# Mutating an antibody Fv against eukaryotic translation initiation factor 1

This site on eukaryotic translation initiation factor 1 poses a problem of mixed chemistry. Hydrophobic side chains from its helices and loops lie among lysines, acidic residues and exposed backbone. A binder has to cover the oily surface while giving the polar groups either a partner or access to water.

Target sequence: AGALANGAYPFADASKGDDLLPAGTEDYIHIRIQQRNGRKTLTTVQGIADDYDKKKLVKAFKKKFACNGTVIEHPEYGEVIQLQGDQRKNICQFLVEIGLAKDDQLKVHGF

Starting Fv: VH: QVQLVQSGAEVKKPGSSVKVSCKASGGTFSDSSMHWVRQAPGQGLEWIGRILVAFGGANYNQKFKGRATITADKSTSTAYMELSSLRSEDTAVYYCARRDYYSQTSAFYWGQGTLVTVSS VL: QIQLTQSPSSLSASVGDRVTITCSASSSVSKIYWYQQKPGKAPKAWIYYTSNLASGVPSRFSGSGSGTDYTLTISSLQPEDFATYYCQQADGILSTFGGGTKVEIK

Predicted starting complex, target first:
């Protein structure tokens, strides 16, 4: 397995916050795509609250999207979910469907 | 054929805690969220919070943060809601409600309700 | 967090009347659920996804709306429609109910 995307630097293109959101789950979930080795695409999911079981979420993602995935530790963001392929649409649909997020809590970056 | 059966009525003193149970049958319990809703006498429905059974992550109406705890036990298909530091205004019927993520309606299936009376 | 305001809070109408209940959200929602509750009983699912009738709900009931403004309509009120009706939003992780509309038959 090749090295996953270098998480040492965050993408800086997510600039707008919503200061009027209530406390709790108002932080955004960031869904990013990145390309490694020219053709391999990875999708990362950052910002899911710590009281969710991210390992079980990854297991559900892998089954539903028929992809590989893992939880990685980012120095700044903590636990981040990483999936093989461009899973941006699939992740957004799933998180909204199960009620973990609203559409406006999801920040999709890239393409 | 989803059924939700709740524990029996309780009488509690102020300052104590109550833990109400909700046993689910039918469908796939792990594919659901379990919600708790209460109704004080003569009042409307008030959402307390919910848990995603498979993934954890309980979320609460801000009014109940710090007092309510919602959990689920997959091995017994049972959800629980514990409310601490009870006051007389917590007297209400407490309902559990189940939402199956993948059902056509995504509407609540309701338990029968549990009356919790808080009195001196 | 999203507030739902139902109007009116109560109404009294005659059999055969057209009744309209509104549910206004403090911010845009994608859909609304409606529940009927009779005294002493748990709520019952009545309308889901804004406009679809739950199983067994008479065709005189309808739902409509989008964005922040939603309605439940009874085209010809019947005695068995005496109940309190609640709207609900459940977009995302938090859910809220409207305050309810009590429908009484004259």
């Amino acid at each position: 397995a090749g090295a996953l995307a270098n998480g040492a630097y965050p993408f800086a293109d997510a600039s707008k916050g919503d200061d009027l959101l209530p406390a709790g789950t108002e932080d955004y979930i960031h869904i990013r795509i990145q390309q490694r080795n020219g053709r391999k695409t990875l999708t990362t999911v950052q910002g899911i609250a710590d009281d969710y079981d991210k390992k079980k979420l990854v297991k559900a993602f892998k089954k539903k999207f028929a992809c590989n995935g893992t939880v990685i530790e980012h120095p700044e963001y903590g636990e981040v979910i990483q999936l093989q392929g461009d899973q941006r649409k699939n992740i957004c649909q799933f998180l909204v469907e199960i009620g973990l997020a609203k559409d406006d809590q999801l920040k999709v970056h890239g393409f | 054929q989803v059924q939700l059966v709740q524990s029996g009525a309780e009488v509690k003193k102020p300052g104590s805690s109550v833990k109400v149970s909700c046993k689910a049958s039918g469908g796939t319990f792990s594919d659901s969220s379990m919600h708790w809703v209460r109704q004080a006498p003569g009042q409307g429905l008030e959402w307390i919070g919910r848990i995603l059974v498979a993934f954890g992550g309980a979320n609460y109406n801000q009014k109940f943060k710090g007092r309510a705890t919602i959990t689920a036990d997959k091995s017994t298909s049972t959800a629980y809601m514990e409310l601490s530091s009870l006051r007389s205004e917590d007297t209400a019927v407490y309902y559990c409600a189940r939402r199956d993520y993948y059902s056509q309606t995504s509407a609540f299936y309701w338990g029968q309700g549990t009356l919790v009376t808080v009195s001196s | 967090q999203i507030q739902l305001t139902q109007s009116p809070s109560s109404l009294s109408a005659s059999v055969g009347d057209r009744v309209t209940i509104t549910c206004s959200a403090s911010s845009s929602v994608s859909k609304i659920y409606w529940y009927q509750q009779k005294p002493g009983k748990a709520p019952k699912a009545w309308i889901y996804y804004t406009s679809n009738l739950a199983s067994g709900v008479p065709s005189r009931f309808s739902g409509s709306g989008s964005g922040t403004d939603y309605t439940l309509t009874i085209s010809s009120l019947q005695p068995e429609d005496f109940a309190t009706y609640y709207c609900q939003q459940a977009d995302g992780i938090l859910s809220t109910f409207g305050g309810g509309t009590k429908v009484e038959i004259k």

Residues are numbered sequentially along each chain, not by an antibody convention. Binder residues are marked VH or VL, and all others belong to the target. Every structure and outcome here is a model's prediction, plausible but untested by experiment.

At the start, CDR-H2 supplies much of the interface. VH F55 lies against K56, L57, A60, F94 and I98, and its backbone hydrogen-bonds to that of D53. CDR-H3 meets E97 and I98, while CDR-L3 reaches L100 and K102. Each mutant is built on and compared with the incumbent, the best design so far.

1. With VH L52T in place, the binder is predicted to fall far behind the incumbent. This CDR-H2 leucine nestles among Y52, I98 and L100, whereas the threonine mutant cannot be placed reliably. A shorter, more polar side chain probably fits that hydrophobic cluster poorly.

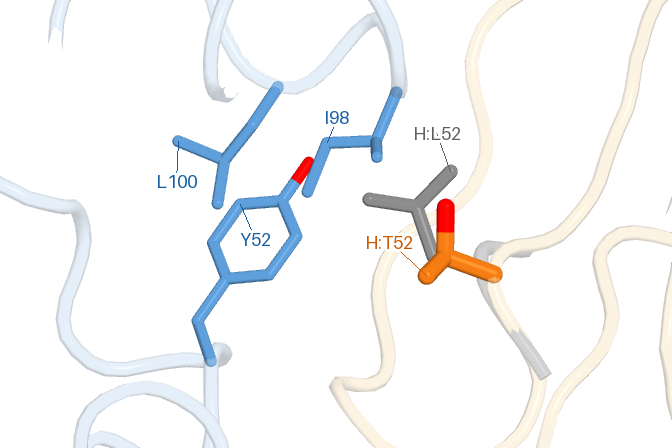
VH L52T, with the old side chain in gray, the new one in orange and target Y52, I98 and L100 in blue. Each close-up shows one of several predicted models, with close polar atoms joined by dashes; the description keeps to bonds found in a majority of the models.

2. Next comes VH Y101V/VL D91W, and the predicted call is greatly reduced binding. In the incumbent, the CDR-H3 tyrosine rests on I98 and the CDR-L3 aspartate on K102; the mutant's contacts are uncertain. Losing the aromatic ring could be responsible, as could replacing an acid beside a lysine with a bulky indole.

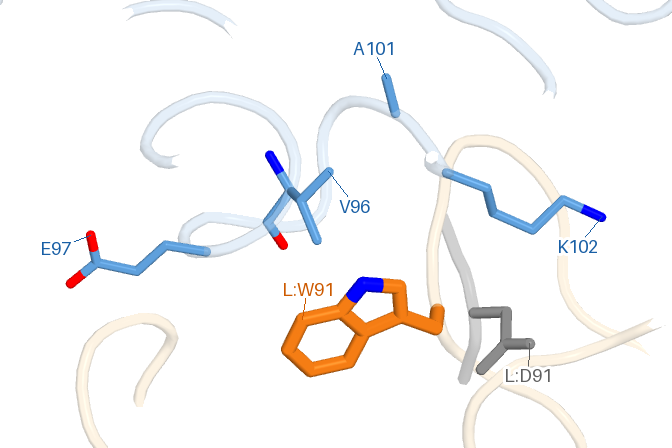
VL D91W with target V96, E97, A101 and K102.

3. For VH L52M, the computed verdict is a severely impaired binder. No dependable arrangement replaces the leucine's contacts with Y52, I98 and L100. Methionine is hydrophobic and similar in size, but unbranched and flexible, which suggests that shape matters here.

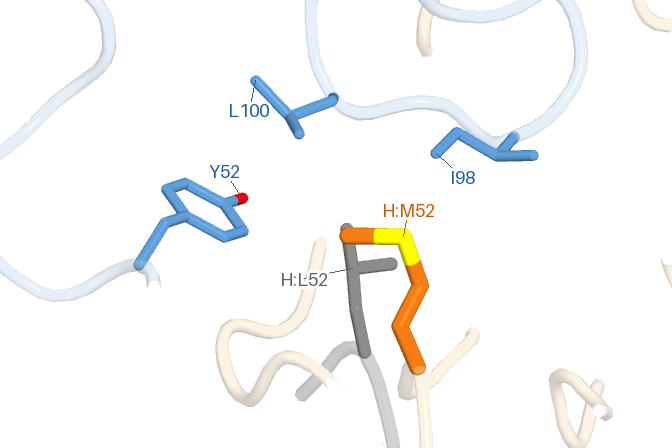
VH L52M with target Y52, I98 and L100.

4. Carrying VH R50F/VL I93L, the binder is expected to underperform the incumbent by a wide margin. The CDR-H2 arginine hydrogen-bonds to Y52 and the G99 backbone, and the CDR-L3 isoleucine leans on L100. The model settles on no binding mode for the mutant. Phenylalanine cannot supply the arginine's bonds, a plausible cause, though the mutations are not separated.

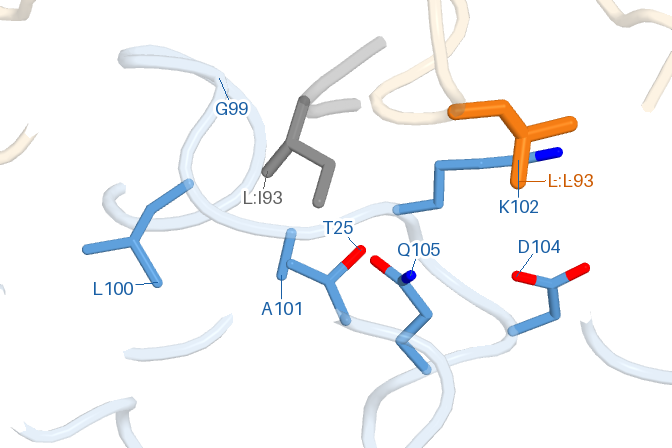
VL I93L, overlaid on the incumbent's pose, with target G99, L100, A101 and K102.

5. Turning to VL G92S/I93P, the predicted call is enhanced binding. VL G92 grazes G99, A101 and K102, and serine keeps the light contact with G99 and K102. Proline trades the isoleucine's packing against L100 for glancing contact with G99, L100 and Q105, and the pose shifts. These contacts do not explain the gain, although proline may usefully stiffen CDR-L3. The double mutant becomes the incumbent.

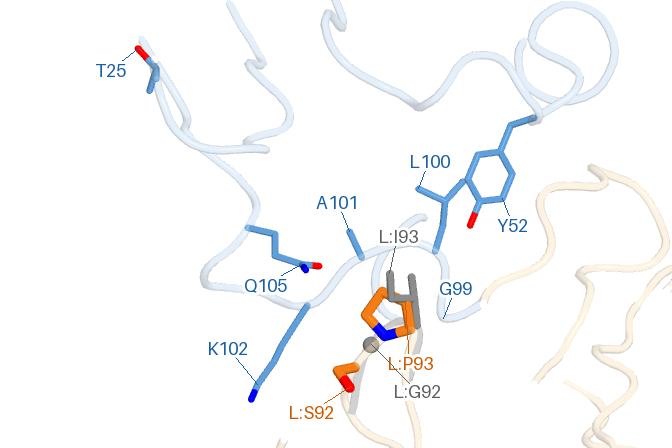
VL G92S/I93P with target residues including G99, L100, A101, K102 and Q105.

6. The modelled verdict on VH L52V is a much weaker binder, whose position on the target is unresolved. Valine is branched and hydrophobic, but a carbon shorter than leucine, so it may fail to span Y52, I98 and L100.

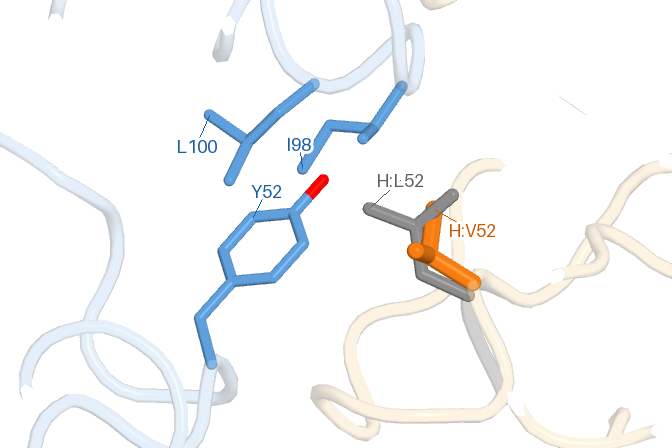
VH L52V, overlaid on the incumbent's pose, with target Y52, I98 and L100.

7. With VH R50W, the binder is predicted to trail the incumbent badly. Tryptophan lies against G99, but the arginine's hydrogen bonds to Y52 and the G99 backbone are gone. Aromatic bulk appears to be a poor substitute for a long, charged hydrogen-bond donor.

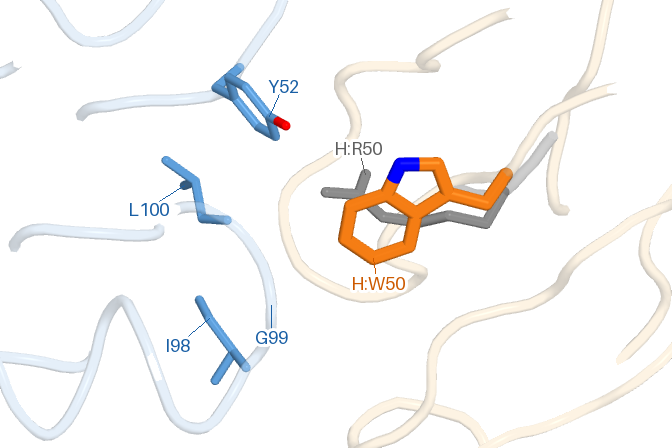
VH R50W with target Y52, I98, G99 and L100.

8. For VH R50N/L52I, the computed call is sharply reduced binding, and the model offers no trustworthy complex. Asparagine may be too short to bridge Y52 and G99, while isoleucine branches nearer the backbone than leucine and may sit awkwardly among Y52, I98 and L100. Either or both could be responsible.

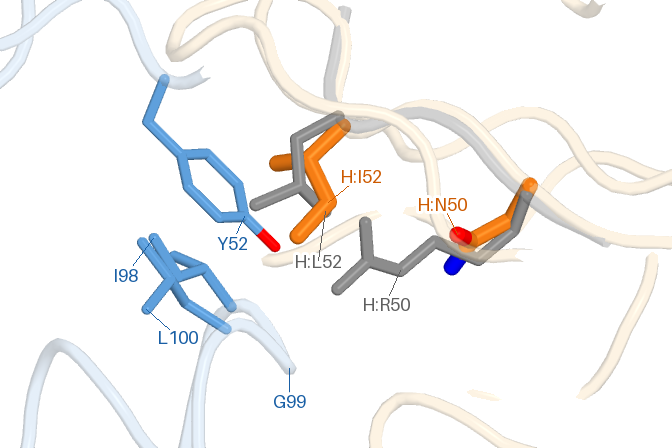
VH R50N/L52I, overlaid on the incumbent's pose, with target Y52, I98, G99 and L100.

9. The predicted verdict on VH Y101F is a roughly equivalent binder. Phenylalanine covers I98 as tyrosine does, so the hydroxyl seems to add little. The incumbent keeps its tyrosine.

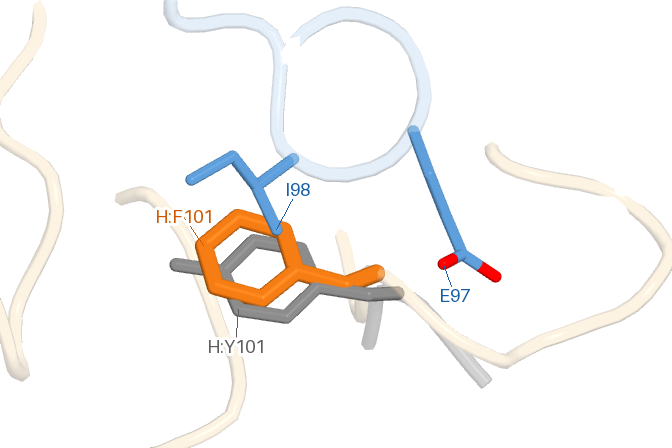
VH Y101F with target E97 and I98.

10. With VH G56D in place, modelled binding drops far below the incumbent's. This CDR-H2 glycine only brushes D51 and Y52, and the aspartate's contacts cannot be assigned. The new charge may be repelled by D51 and D53, or the loop may need glycine's backbone freedom.

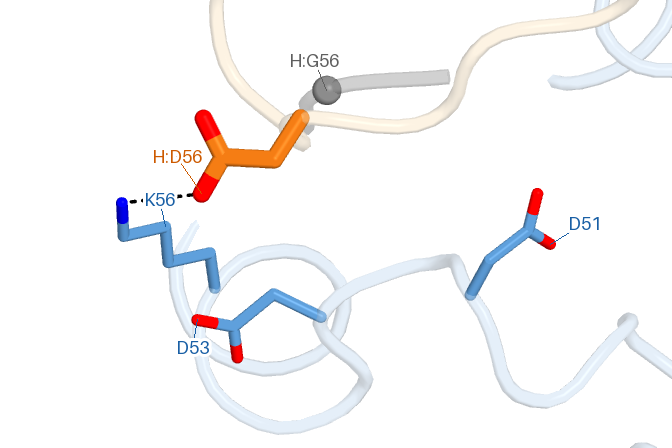
VH G56D with target D51, D53 and K56.

11. Next is VL L94V, and the predicted call is essentially unchanged binding. Neither side chain at this CDR-L3 position keeps a lasting contact with the target, which probably explains the indifference. The incumbent stays.

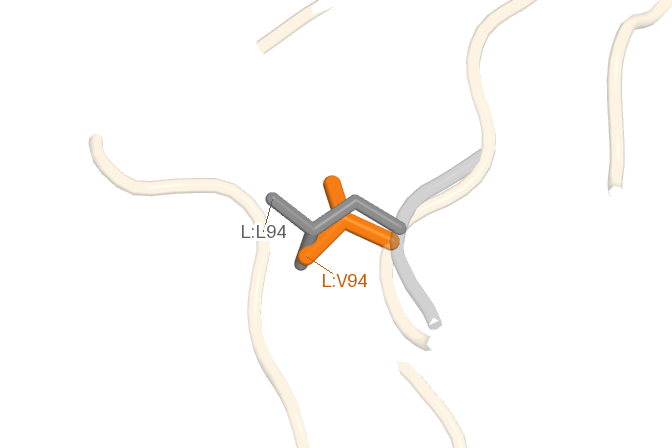
VL L94V, with no target residue near enough to be drawn.

12. For VH A54E, the computed verdict is an improved binder. The CDR-H2 alanine hardly reaches K56, whereas glutamate lies against it. The opposite charges probably attract, and the acid may also ease repulsion between K56 and the nearby framework residue VH K74. This mutant becomes the incumbent.

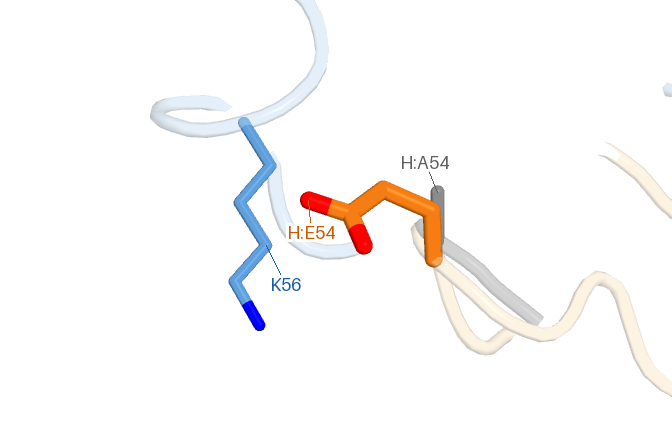
VH A54E with target K56.

13. Bearing VH L52W, the binder is expected to perform far worse than the incumbent. The leucine's fit against Y52, I98 and L100 gives way to an uncertain placement. The indole is probably too large for a space that appears matched to leucine.

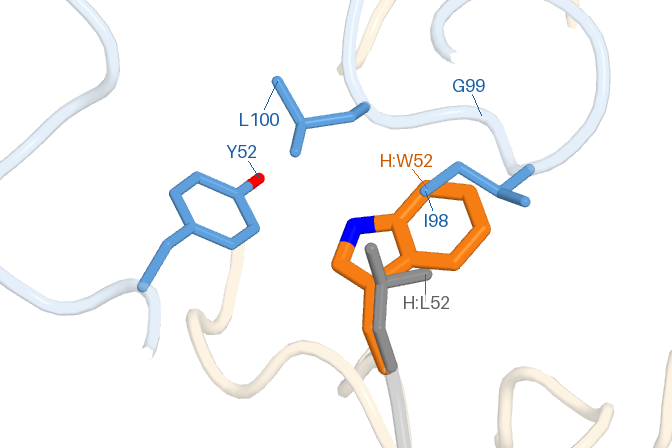
VH L52W, overlaid on the incumbent's pose, with target Y52, I98, G99 and L100.

14. Turning to VL S92G, the predicted call is stronger binding. Serine rests against K102 in the incumbent, while the restored glycine only skims G99, A101 and K102. Lighter contact does not itself explain the gain, but glycine may let the loop settle beside VL P93. The result suggests that proline drove the gain in mutant 5, though it is never tested alone. The new incumbent carries this glycine along with VL I93P and VH A54E.

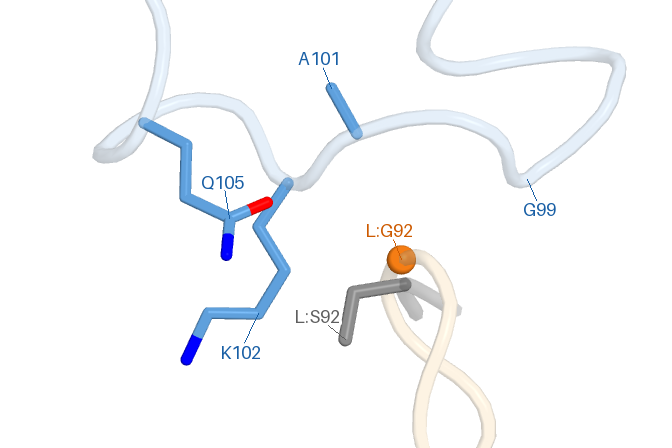
VL S92G with target G99, A101, K102 and Q105.

15. The modelled verdict on VH G57M/VL D91M is a greatly impaired binder. In the incumbent, VH G57 forms a backbone-to-backbone hydrogen bond with D51, and VL D91 lies against K102. The mutant has no reliable geometry. A side chain at VH 57 may disturb the backbone pairing, and the loss of the acid may also contribute.

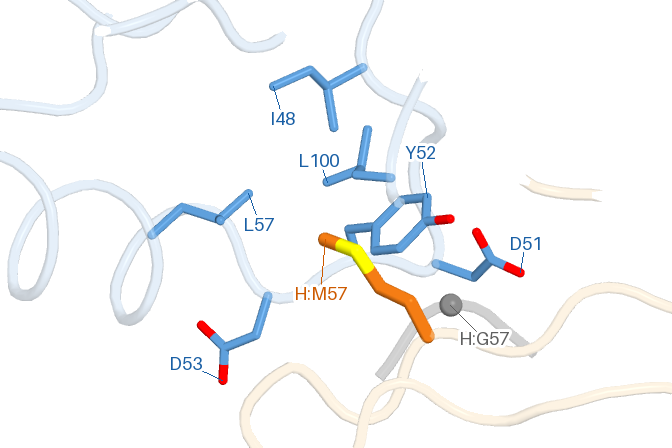
VH G57M, overlaid on the incumbent's pose, with target residues including D51, Y52 and D53.

16. With VL G92N in place, the binder is predicted to underperform the incumbent. Where glycine lightly touches G99, A101 and K102, asparagine hydrogen-bonds to the V96 and A101 backbones and presses against G99 and A101. However, VL D91 loses its packing with K102, as does VL P93 with A101. The new contacts apparently fail to repay what the neighbors give up.

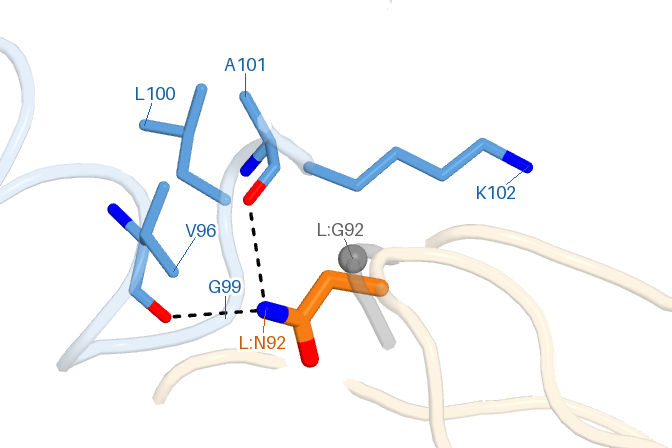
VL G92N with target V96, G99, L100, A101 and K102.

The best design overall is mutant 14, which differs from the start by VH A54E/VL I93P. It is predicted to bind far better than the starting Fv, and its interface is modelled with confidence.

Final Fv: VH: QVQLVQSGAEVKKPGSSVKVSCKASGGTFSDSSMHWVRQAPGQGLEWIGRILVEFGGANYNQKFKGRATITADKSTSTAYMELSSLRSEDTAVYYCARRDYYSQTSAFYWGQGTLVTVSS VL: QIQLTQSPSSLSASVGDRVTITCSASSSVSKIYWYQQKPGKAPKAWIYYTSNLASGVPSRFSGSGSGTDYTLTISSLQPEDFATYYCQQADGPLSTFGGGTKVEIK

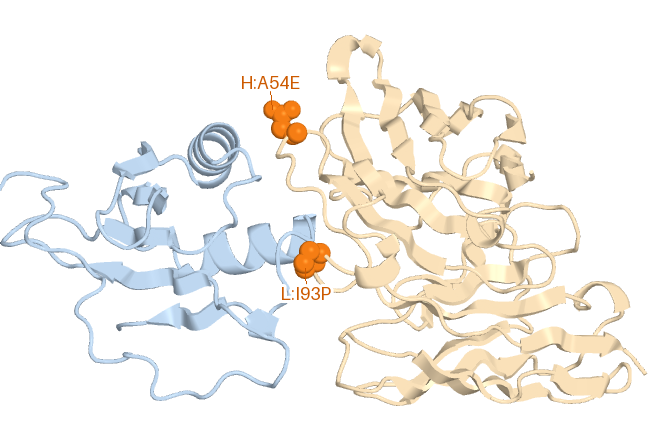
The final complex, with the target in pale blue, the binder in pale orange and the side chains of VH A54E/VL I93P as orange spheres.

Against this target, the predictions favor an interface centered on CDR-H2. Its hydrophobic core is the aromatic VH F55 and a leucine at VH 52, where smaller, unbranched and larger replacements all fare poorly. Around that core, VH R50 hydrogen-bonds to Y52 and the G99 backbone, VH N59 bonds to Y52, and an acid at VH 54 meets K56. Glycines are best retained at VH 56 and, on less direct evidence, VH 57, where the loop follows the target's backbone.

In CDR-H3, either tyrosine or phenylalanine at VH 101 covers I98, while VH Y102 rests on E97 and VH R99 bonds to its backbone. In CDR-L3, the favored run is aspartate, glycine and proline at VL 91 to 93, beside A101 and K102. The predictions argue against trading the bonds of VH R50 for aromatic bulk, placing an acid at VH 56 near D51 and D53, or adding contacts at VL 92 at its neighbors' expense.